Researcher: The binder, an antibody Fv, covers a mostly helical surface of glutaredoxin from a Thermoprotei archaeon, where aromatic and aliphatic side chains lie among acidic ones.

The target sequence is: MPSVSRIYIKIKGDGGYWYQTVRDWILYIKDLLEEEYSIEVSLIEDKSRDDMPEVYINDKFVFKGVPGEEGYLIELLKKELDNMFSRGVRKDQLGHQ

The starting design is: VH: EVQLQQSGTVLARPGASVKMSCEASGYNFTEGFTHWLKKRPGQGLEWIGTIAPGLGEISYNQRFKGKAKLTAVTSTSTAYMELSSLTNEDSAVYYCTRPSEERPRPLLMGYWGQGTTLTVSS VL: DIQMTQTTSSLSASLGDRVTISCRASQDIYRLLTWYQQKPDGTVKLLIYYAKKLQSGVPSRFSGSGSGTDYSLTISNLEQEDVANYFCQQNFRLPATFGGGTKLEIK

Folding the sequences together gives this model.
């Protein structure tokens, strides 16, 4: 099997209800992201913060709080993943080459 | 055991307002979402809105803005929905719901109240 | 808004049958689809979430499938207690939206 990039999603928070909500949400959609981007996703938990959950991808901040629905969570994560893998680059931008 | 106990049947005249309640027990009310749904006979369910007391957030379906007002009293673990300027179109069964504890996804309607029937007639 | 369509409004089947109820979304909902059962007395149970995951306490004769825009609920080995209205809900985007339901009767 060819090797795939490993991406780390970190969640920081207090380990309480809202933290667990966002964590479990990420775990539910993990396989969708792995398939779409051909990656392996590892979740890192950091329960040292007494605040609402914060989510990072490879140590880059993505969002804080609890998204209103899973679709918005998916969009927030995909926006960052698209940037990392140069997805969403318009063809006319490449046409300058 | 998670329970959602809704207030009783309401008979109302057009133009009036009604406030119905949804009393929660068996979970931490501030650690959840409470959803309100409308069911008319022969029609599918409609999502009215959601209140999350622990987040201080309220979301409305645009179709119900100005019609419905959601509030909550955390000391009594009770969510309220007020419907104003009632018409025949507001005659329905109204449900409060909340997410399942097994998988805390905010739009999963895991627990349902028994429903409050509202009849608006002249 | 994401529209959810159940084109079959009622089904009649025999005890022991296998039935399939369809639900279509107006756009990709990333398998964020939930199936509910509403009994004749009005009580509602969550059956299936994330398109195919069985809720705790729900009999294994219930199953879900699908992806993208097309989803289905299958009930195998029908029992009398399965007389109910079955409806889908997308939980991908606000506003949450529901299918119109499929009433299942035993003939």
């Amino acid at each position: 099997m060819p090797s795939v990039s490993r991406i780390y999603i970190k969640i920081k928070g207090d380990g309480g209800y809202w933290y667990q909500t966002v964590r479990d949400w990420i775990l539910y959609i993990k396989d969708l992201l792995e398939e779409e981007y051909s990656i392996e996703v590892s979740l890192i938990e950091d329960k040292s913060r007494d605040d609402m959950p914060e989510v990072y991808i490879n140590d880059k901040f993505v969002f804080k709080g609890v998204p209103g629905e899973e679709g918005y969570l998916i969009e927030l994560l995909k926006k960052e993943l698209d940037n990392m893998f140069s997805r969403g680059v318009r063809k006319d931008q490449l046409g300058h080459q | 055991e998670v329970q959602l106990q809704q207030s009783g049947t309401v008979l109302a005249r057009p133009g009036a307002s009604v406030k119905m309640s949804c009393e929660a027990s068996g979970y931490n009310f501030t650690e959840g979402f409470t959803h309100w749904l409308k069911k008319r006979p022969g029609q599918g369910l409609e999502w009215i809105g959601t209140i999350a007391p622990g987040l201080g957030e309220i979301s409305y379906n645009q179709r119900f803005k100005g019609k419905a007002k959601l509030t909550a009293v955390t000391s009594t673990s009770t969510a309220y929905m007020e419907l104003s300027s009632l018409t025949n179109e507001d005659s329905a069964v109204y449900y409060c719901t909340r997410p399942s504890e097994e998988r805390p996804r905010p739009l999963l309607m895991g627990y349902w109240g028994q429903g409050t029937t509202l009849t608006v007639s002249s | 808004d994401i529209q959810m369509t159940q084109t079959t409004s009622s089904l009649s089947a025999s005890l022991g049958d296998r039935v399939t109820i369809s639900c279509r979304a107006s756009q990709d909902i990333y398998r964020l689809l939930t199936w509910y059962q509403q009994k004749p007395d009005g009580t509602v149970k969550l059956l299936i979430y994330y398109a195919k995951k069985l809720q705790s306490g729900v009999p294994s004769r219930f199953s879900g499938s699908g992806s993208g825009t097309d989803y289905s609920l299958t009930i195998s080995n029908l029992e009398q207690e399965d007389v109910a209205n079955y409806f889908c809900q997308q939980n991908f985007r606000l506003p949450a939206t529901f299918g119109g339901g499929t009433k299942l009767e035993i003939k």

Modeller: The structures are computed, and each effect on binding is a judgement drawn from a modelled interface, with nothing measured. Binder residues carry HC or LC for heavy or light chain, numbered sequentially along each, and unprefixed residues are the target's. Each variant is compared with the incumbent, the best design so far.

Researcher: What does HC F33W/HC P106A/LC Y50V do?

Modeller: It is expected to help greatly and becomes the incumbent. In CDR-H1, HC F33 touches only W18, whereas the larger tryptophan also reaches T21, W25 and V66. HC A106 in CDR-H3 still meets W25, LC V50 in CDR-L2 still meets Y28, and LC Y30 gains a hydrogen bond to K78. The broader nonpolar coverage is a plausible cause, though no substitution is tested alone.

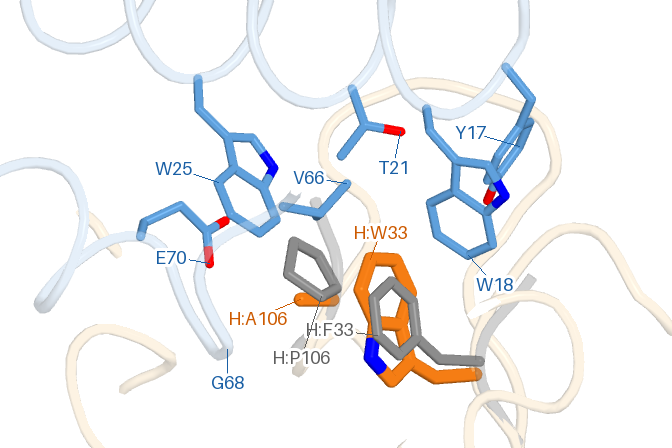
HC F33W/HC P106A near W18, T21, W25 and V66, with old side chains gray, new ones orange and target residues blue. Only one of the repeated predictions is pictured each time, with dashes for its possible hydrogen bonds; the text follows the consensus of the predictions, so the two can differ.

Researcher: And LC R31E/LC V50I?

Modeller: That pair is predicted to be very harmful. In the incumbent, LC R31 of CDR-L1 forms a salt bridge with D31 and rests against target L32. Glutamate could repel D31, but the variant cannot be placed reliably on the target, so its contacts are unknown.

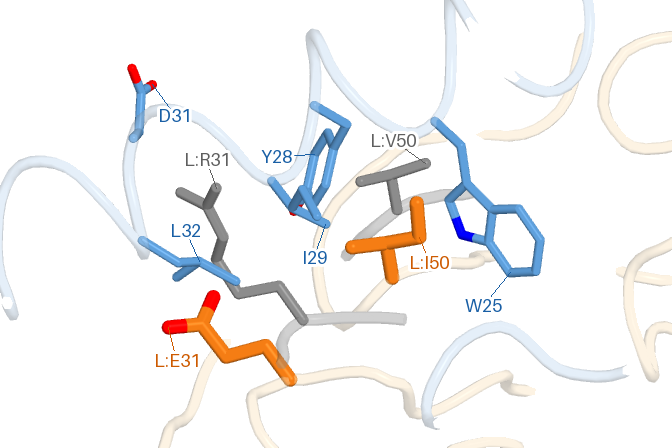
LC R31E/LC V50I with target Y28, D31 and L32.

Researcher: How does HC R103T fare in CDR-H3?

Modeller: It is expected to help, and it is carried forward. Arginine lies against Y28, while the shorter threonine makes no lasting contact with the target. The contacts do not explain the gain.

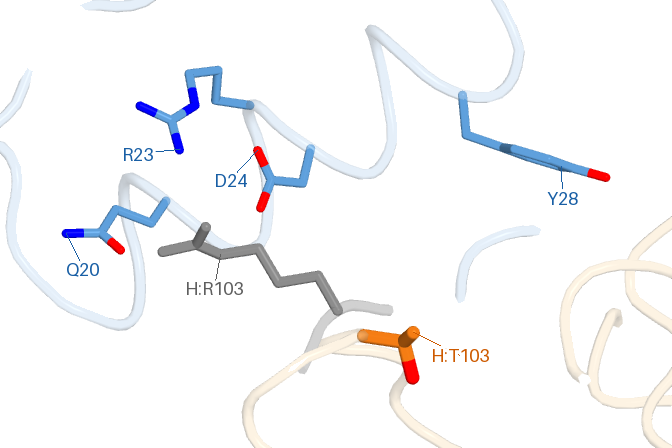
HC R103T with Q20, R23, D24 and Y28.

Researcher: What about LC V50P?

Modeller: Proline is predicted to be harmful, so valine stays. The contact with Y28 disappears, LC Y30 leaves I74, and LC R93 loses its salt bridge to E69. Proline's constrained backbone may disturb how the neighbouring loops sit.

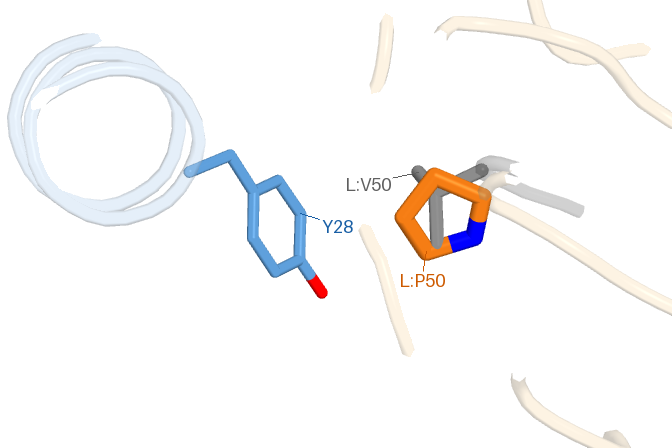
LC V50P beside Y28.

Researcher: What happens with LC R31K?

Modeller: It is expected to hurt. Arginine hydrogen-bonds to Y28, pairs with D31 and touches target L32, whereas lysine holds no stable contact. Positive charge alone seems insufficient, perhaps because arginine's flat guanidinium group can donate hydrogen bonds across a wider span.

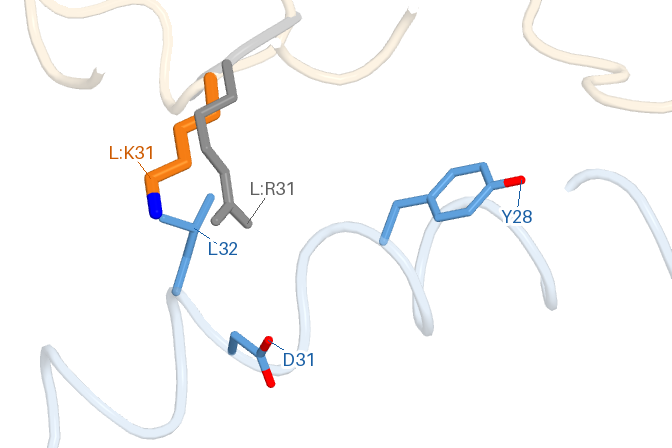
LC R31K with target Y28, D31 and L32.

Researcher: And HC T30Y/LC L32M/LC F92M?

Modeller: Together they are expected to hurt badly. HC T30 grazes W18, and its replacement finds no steady partner. At LC 32, methionine keeps E70 but trades Y28 for I74. At LC 92 in CDR-L3, methionine still touches G71 but loses phenylalanine's I74 contact and the backbone hydrogen bond with G71. The LC R93 bridge to E69 also goes. A loosened CDR-L3 may be responsible, but the effects cannot be separated.

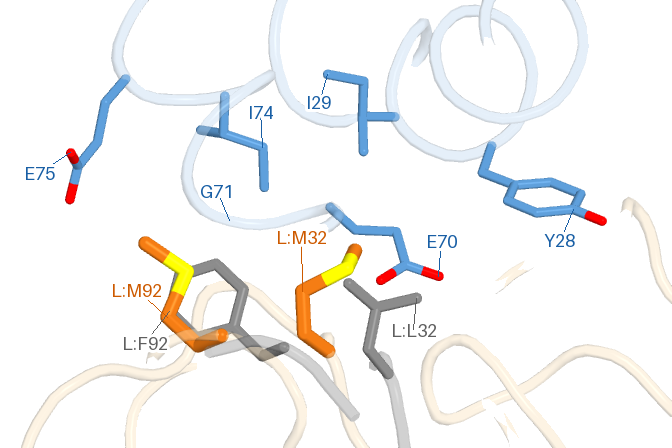
LC L32M/LC F92M with Y28, E70, G71 and I74.

Researcher: What is the prediction for HC R105Y?

Modeller: This CDR-H3 substitution is predicted to be very harmful. Arginine lies against Y28 and forms a salt bridge with E70. Tyrosine touches W25 and E70 but has no charge to offer. Although HC A106 gains a backbone hydrogen bond to E70, LC R93 loses its bridge to E69. This acidic patch appears to favor positive partners.

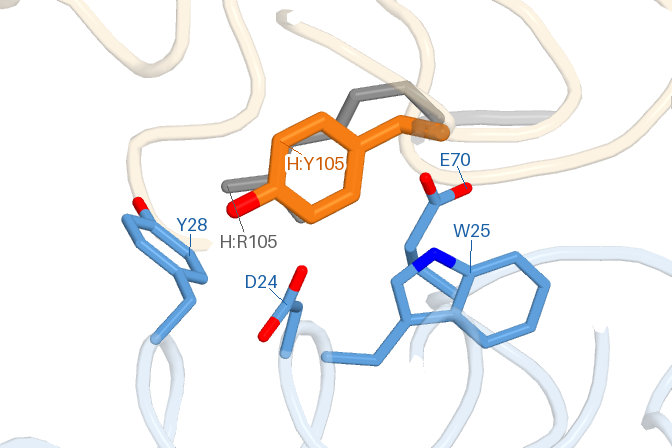
HC R105Y with D24, W25, Y28 and E70.

Researcher: How about HC A106I/LC V50T?

Modeller: It is expected to hurt considerably. Isoleucine meets W25 just as alanine does, while threonine gives up valine's contact with Y28. Either crowding at W25 or a polar hydroxyl beside the Y28 ring could be the cost.

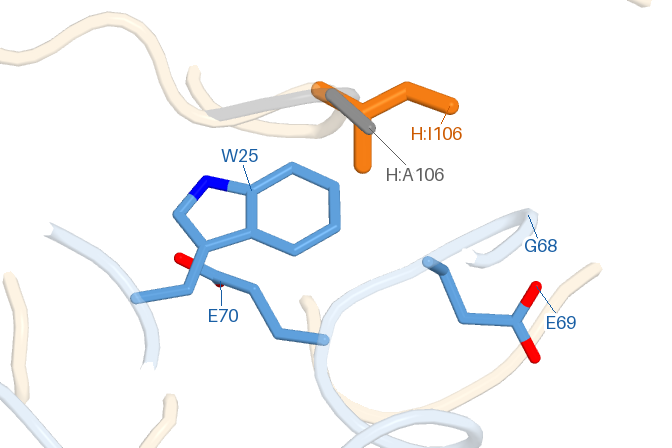
HC A106I near W25, G68, E69 and E70.

Researcher: What does LC Y30N do in CDR-L1?

Modeller: Asparagine is predicted to be highly harmful. It preserves the hydrogen bond to K78 but loses tyrosine's packing against target L32 and I74. Nearby, LC R31 switches its salt bridge from D31 to E35, and I74 meets LC L32 instead of LC F92. The ring's nonpolar surface therefore seems to supply something the hydrogen bond cannot.

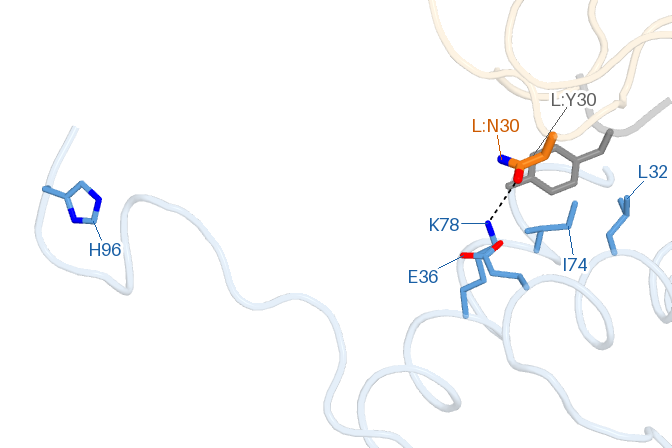
LC Y30N with target L32, I74 and K78.

Researcher: And HC G32W/LC Y30W/LC V50L?

Modeller: The combination is expected to hurt. HC G32 skims Y17 and W18, but tryptophan there has no stable contact. LC W30 lies against I74 and K78, without tyrosine's hydrogen bond or its contact with target L32, and LC L50 retains Y28. The binder shifts, gaining contacts such as HC L55 with Y17 while HC E31 leaves Y17 and HC W33 leaves W18. Added bulk may force that move.

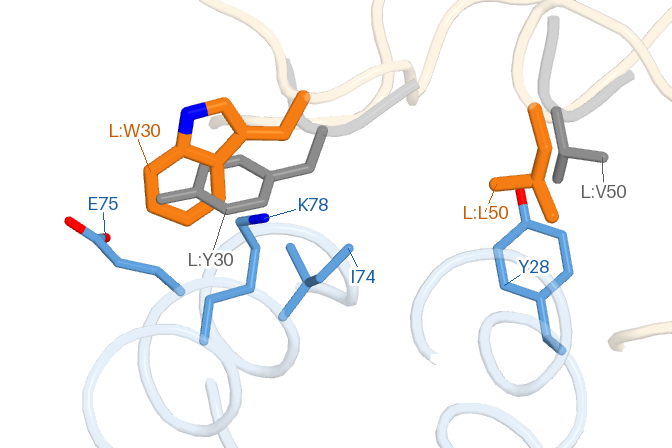
LC Y30W/LC V50L near Y28, I74 and K78, with the old binder laid onto the new pose.

Researcher: What about LC R31Y?

Modeller: It is predicted to be very harmful. Tyrosine keeps the contact with target L32 but forfeits the D31 salt bridge and the hydrogen bonding to Y28. LC Y30 also loses its bond to K78, though HC R105 picks up W25. As with lysine, arginine's polar network seems hard to replace.

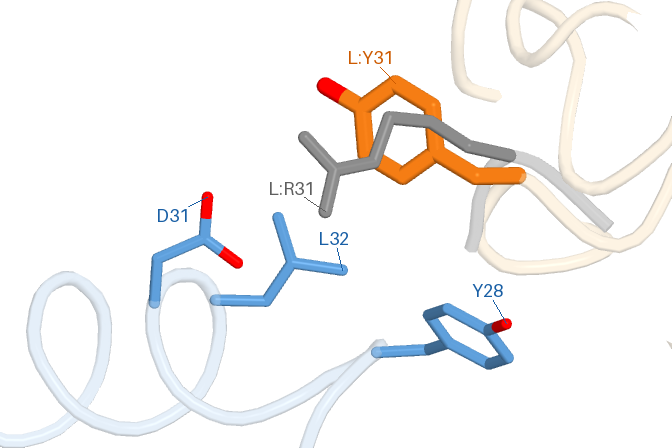
LC R31Y with target Y28, D31 and L32.

Researcher: How does LC L32Y/LC R93M fare?

Modeller: It is expected to hurt severely. In the incumbent, LC L32 sits against Y28 and E70, and LC R93 bridges to E69 and E75. No trustworthy arrangement emerges for the variant, so crowding by tyrosine and lost charge pairing are only possible explanations.

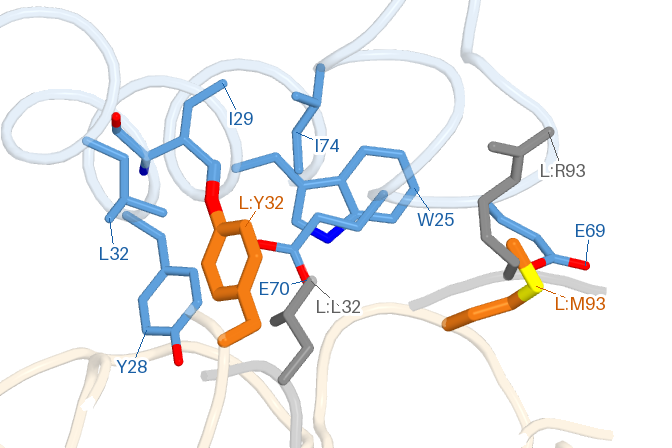
LC L32Y/LC R93M with Y28, E69, E70 and I74.

Researcher: And HC E31M/LC R31Y?

Modeller: This variant is predicted to be strongly harmful. Methionine keeps glutamate's packing against Y17 and adds a backbone hydrogen bond, but LC Y31 again holds only target L32. The binder shifts, and HC W33 loses W18 and W25 while LC K52 gains a bridge to E35. LC R31Y is damaging by itself in the predictions, and the methionine does not rescue it.

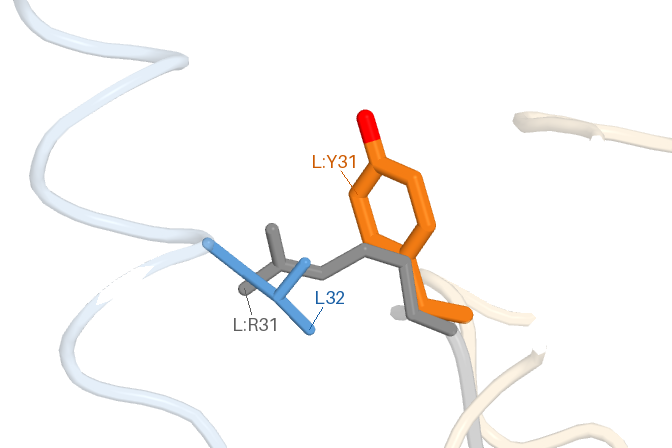
LC R31Y beside target L32, with the old binder laid onto the new pose.

Researcher: What happens with HC E57F/HC L107N?

Modeller: The pair is predicted to be helpful and joins the incumbent. In CDR-H2, HC E57 has no steady partner, whereas phenylalanine lies against G68, whose lack of a side chain lets a ring approach the backbone. In CDR-H3, leucine's packing against E69 gives way to asparagine's light touches on W25, G68, E69 and E70. LC R31 gains a hydrogen bond to the Y28 backbone. The new ring, or a more polar neighbour for the acidic patch, could explain the gain.

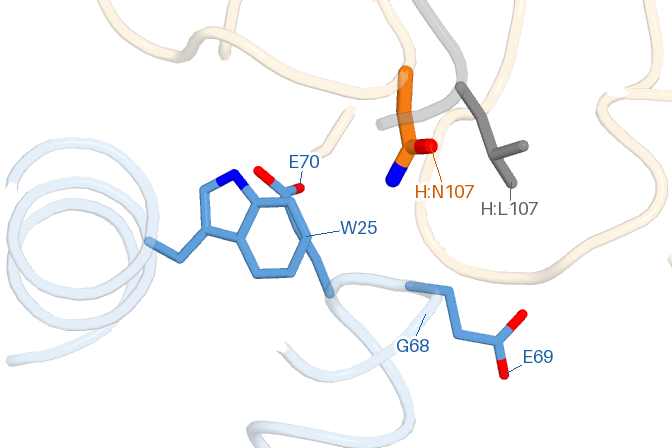
HC L107N near W25, G68, E69 and E70.

Researcher: What about HC E101L/HC G110D?

Modeller: It is expected to help, and both CDR-H3 substitutions are kept. Neither original residue holds the target, and afterwards HC L101 only brushes Y17 while HC D110 has no steady contact. Elsewhere, HC R98 gains a hydrogen bond to Y17, HC R105 gains a backbone hydrogen bond to Y28, and LC L32 reaches I29, while HC P104 leaves Y28. The benefit may be indirect, through the shape of the loop.

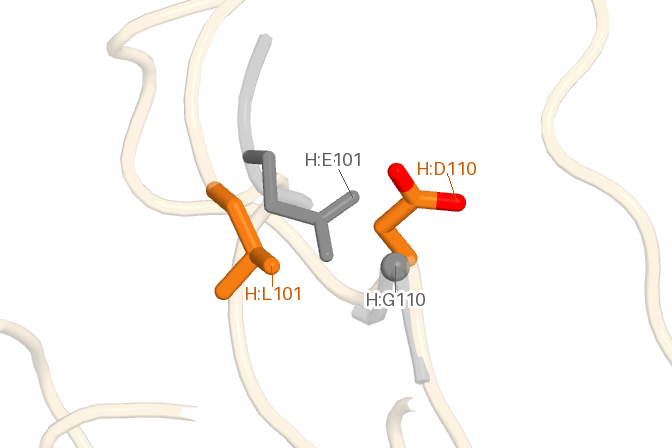
HC E101L/HC G110D, with no target residue close enough to be drawn.

Researcher: How does HC G54D/LC L94K fare?

Modeller: It is expected to hurt greatly. In CDR-H2, glycine only skims W18 and M52, while aspartate packs against W18 and hydrogen-bonds to it. In CDR-L3, lysine still touches E69 but loses leucine's backbone hydrogen bond to it. HC W33 trades T21 for G68, and LC R31 loses its bond to the Y28 backbone. The new contacts apparently fail to repay those disturbed, though neither substitution can be singled out.

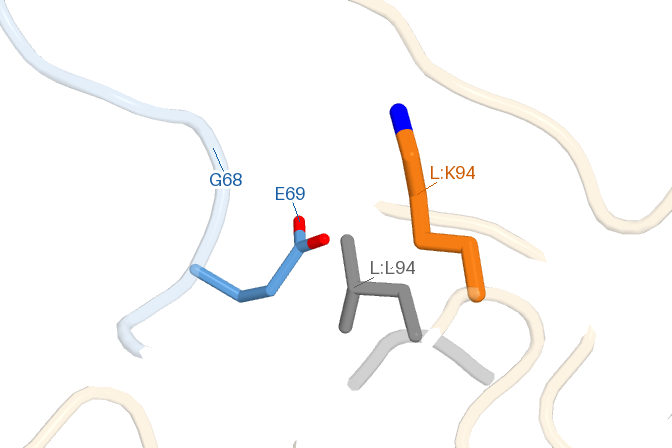
LC L94K beside G68 and E69.

Researcher: Which design comes out best overall?

Modeller: It carries HC F33W/HC E57F/HC E101L/HC R103T/HC P106A/HC L107N/HC G110D/LC Y50V. Together these are expected to help greatly relative to the start, and the interface is predicted with confidence.

Its sequence is: VH: EVQLQQSGTVLARPGASVKMSCEASGYNFTEGWTHWLKKRPGQGLEWIGTIAPGLGFISYNQRFKGKAKLTAVTSTSTAYMELSSLTNEDSAVYYCTRPSLETPRANLMDYWGQGTTLTVSS VL: DIQMTQTTSSLSASLGDRVTISCRASQDIYRLLTWYQQKPDGTVKLLIYVAKKLQSGVPSRFSGSGSGTDYSLTISNLEQEDVANYFCQQNFRLPATFGGGTKLEIK

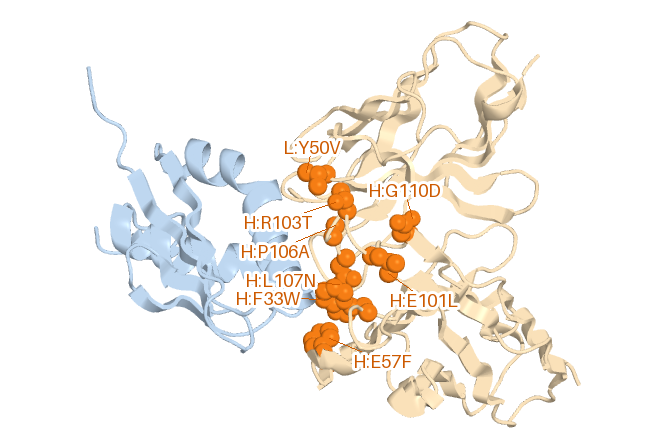
The whole final complex, with the target pale blue, the binder pale orange and side chains that differ from the start as orange spheres.

Researcher: What does this target want from a binder?

Modeller: The predictions favor broad nonpolar packing combined with specifically placed arginines. Tryptophan at HC 33 covers W18, T21, W25 and V66, supported by HC L55 and by HC F57 on G68. Aromatic LC Y30 and LC F92 share I74, with hydrogen bonds to K78 and the G71 backbone respectively. Compact, nonpolar LC V50 meets Y28, and LC L94 holds E69.

Arginine is favored at LC 31 for D31 and Y28, and at LC 93 for E69 and E75. It also outperforms tyrosine at HC 105, although in the best design it lies along Y17, Q20, T21 and D24, leaving E70 to hydrogen-bond with HC N107 and LC N91.

The predictions argue against replacing those arginines, removing the ring at LC 30, or putting proline at LC 50. Combinations that pull HC W33 off its helix also fare poorly, even when they add contacts elsewhere. CDR-H3 positions with little direct contact remain worth varying, since they may shape how their neighbours meet the target.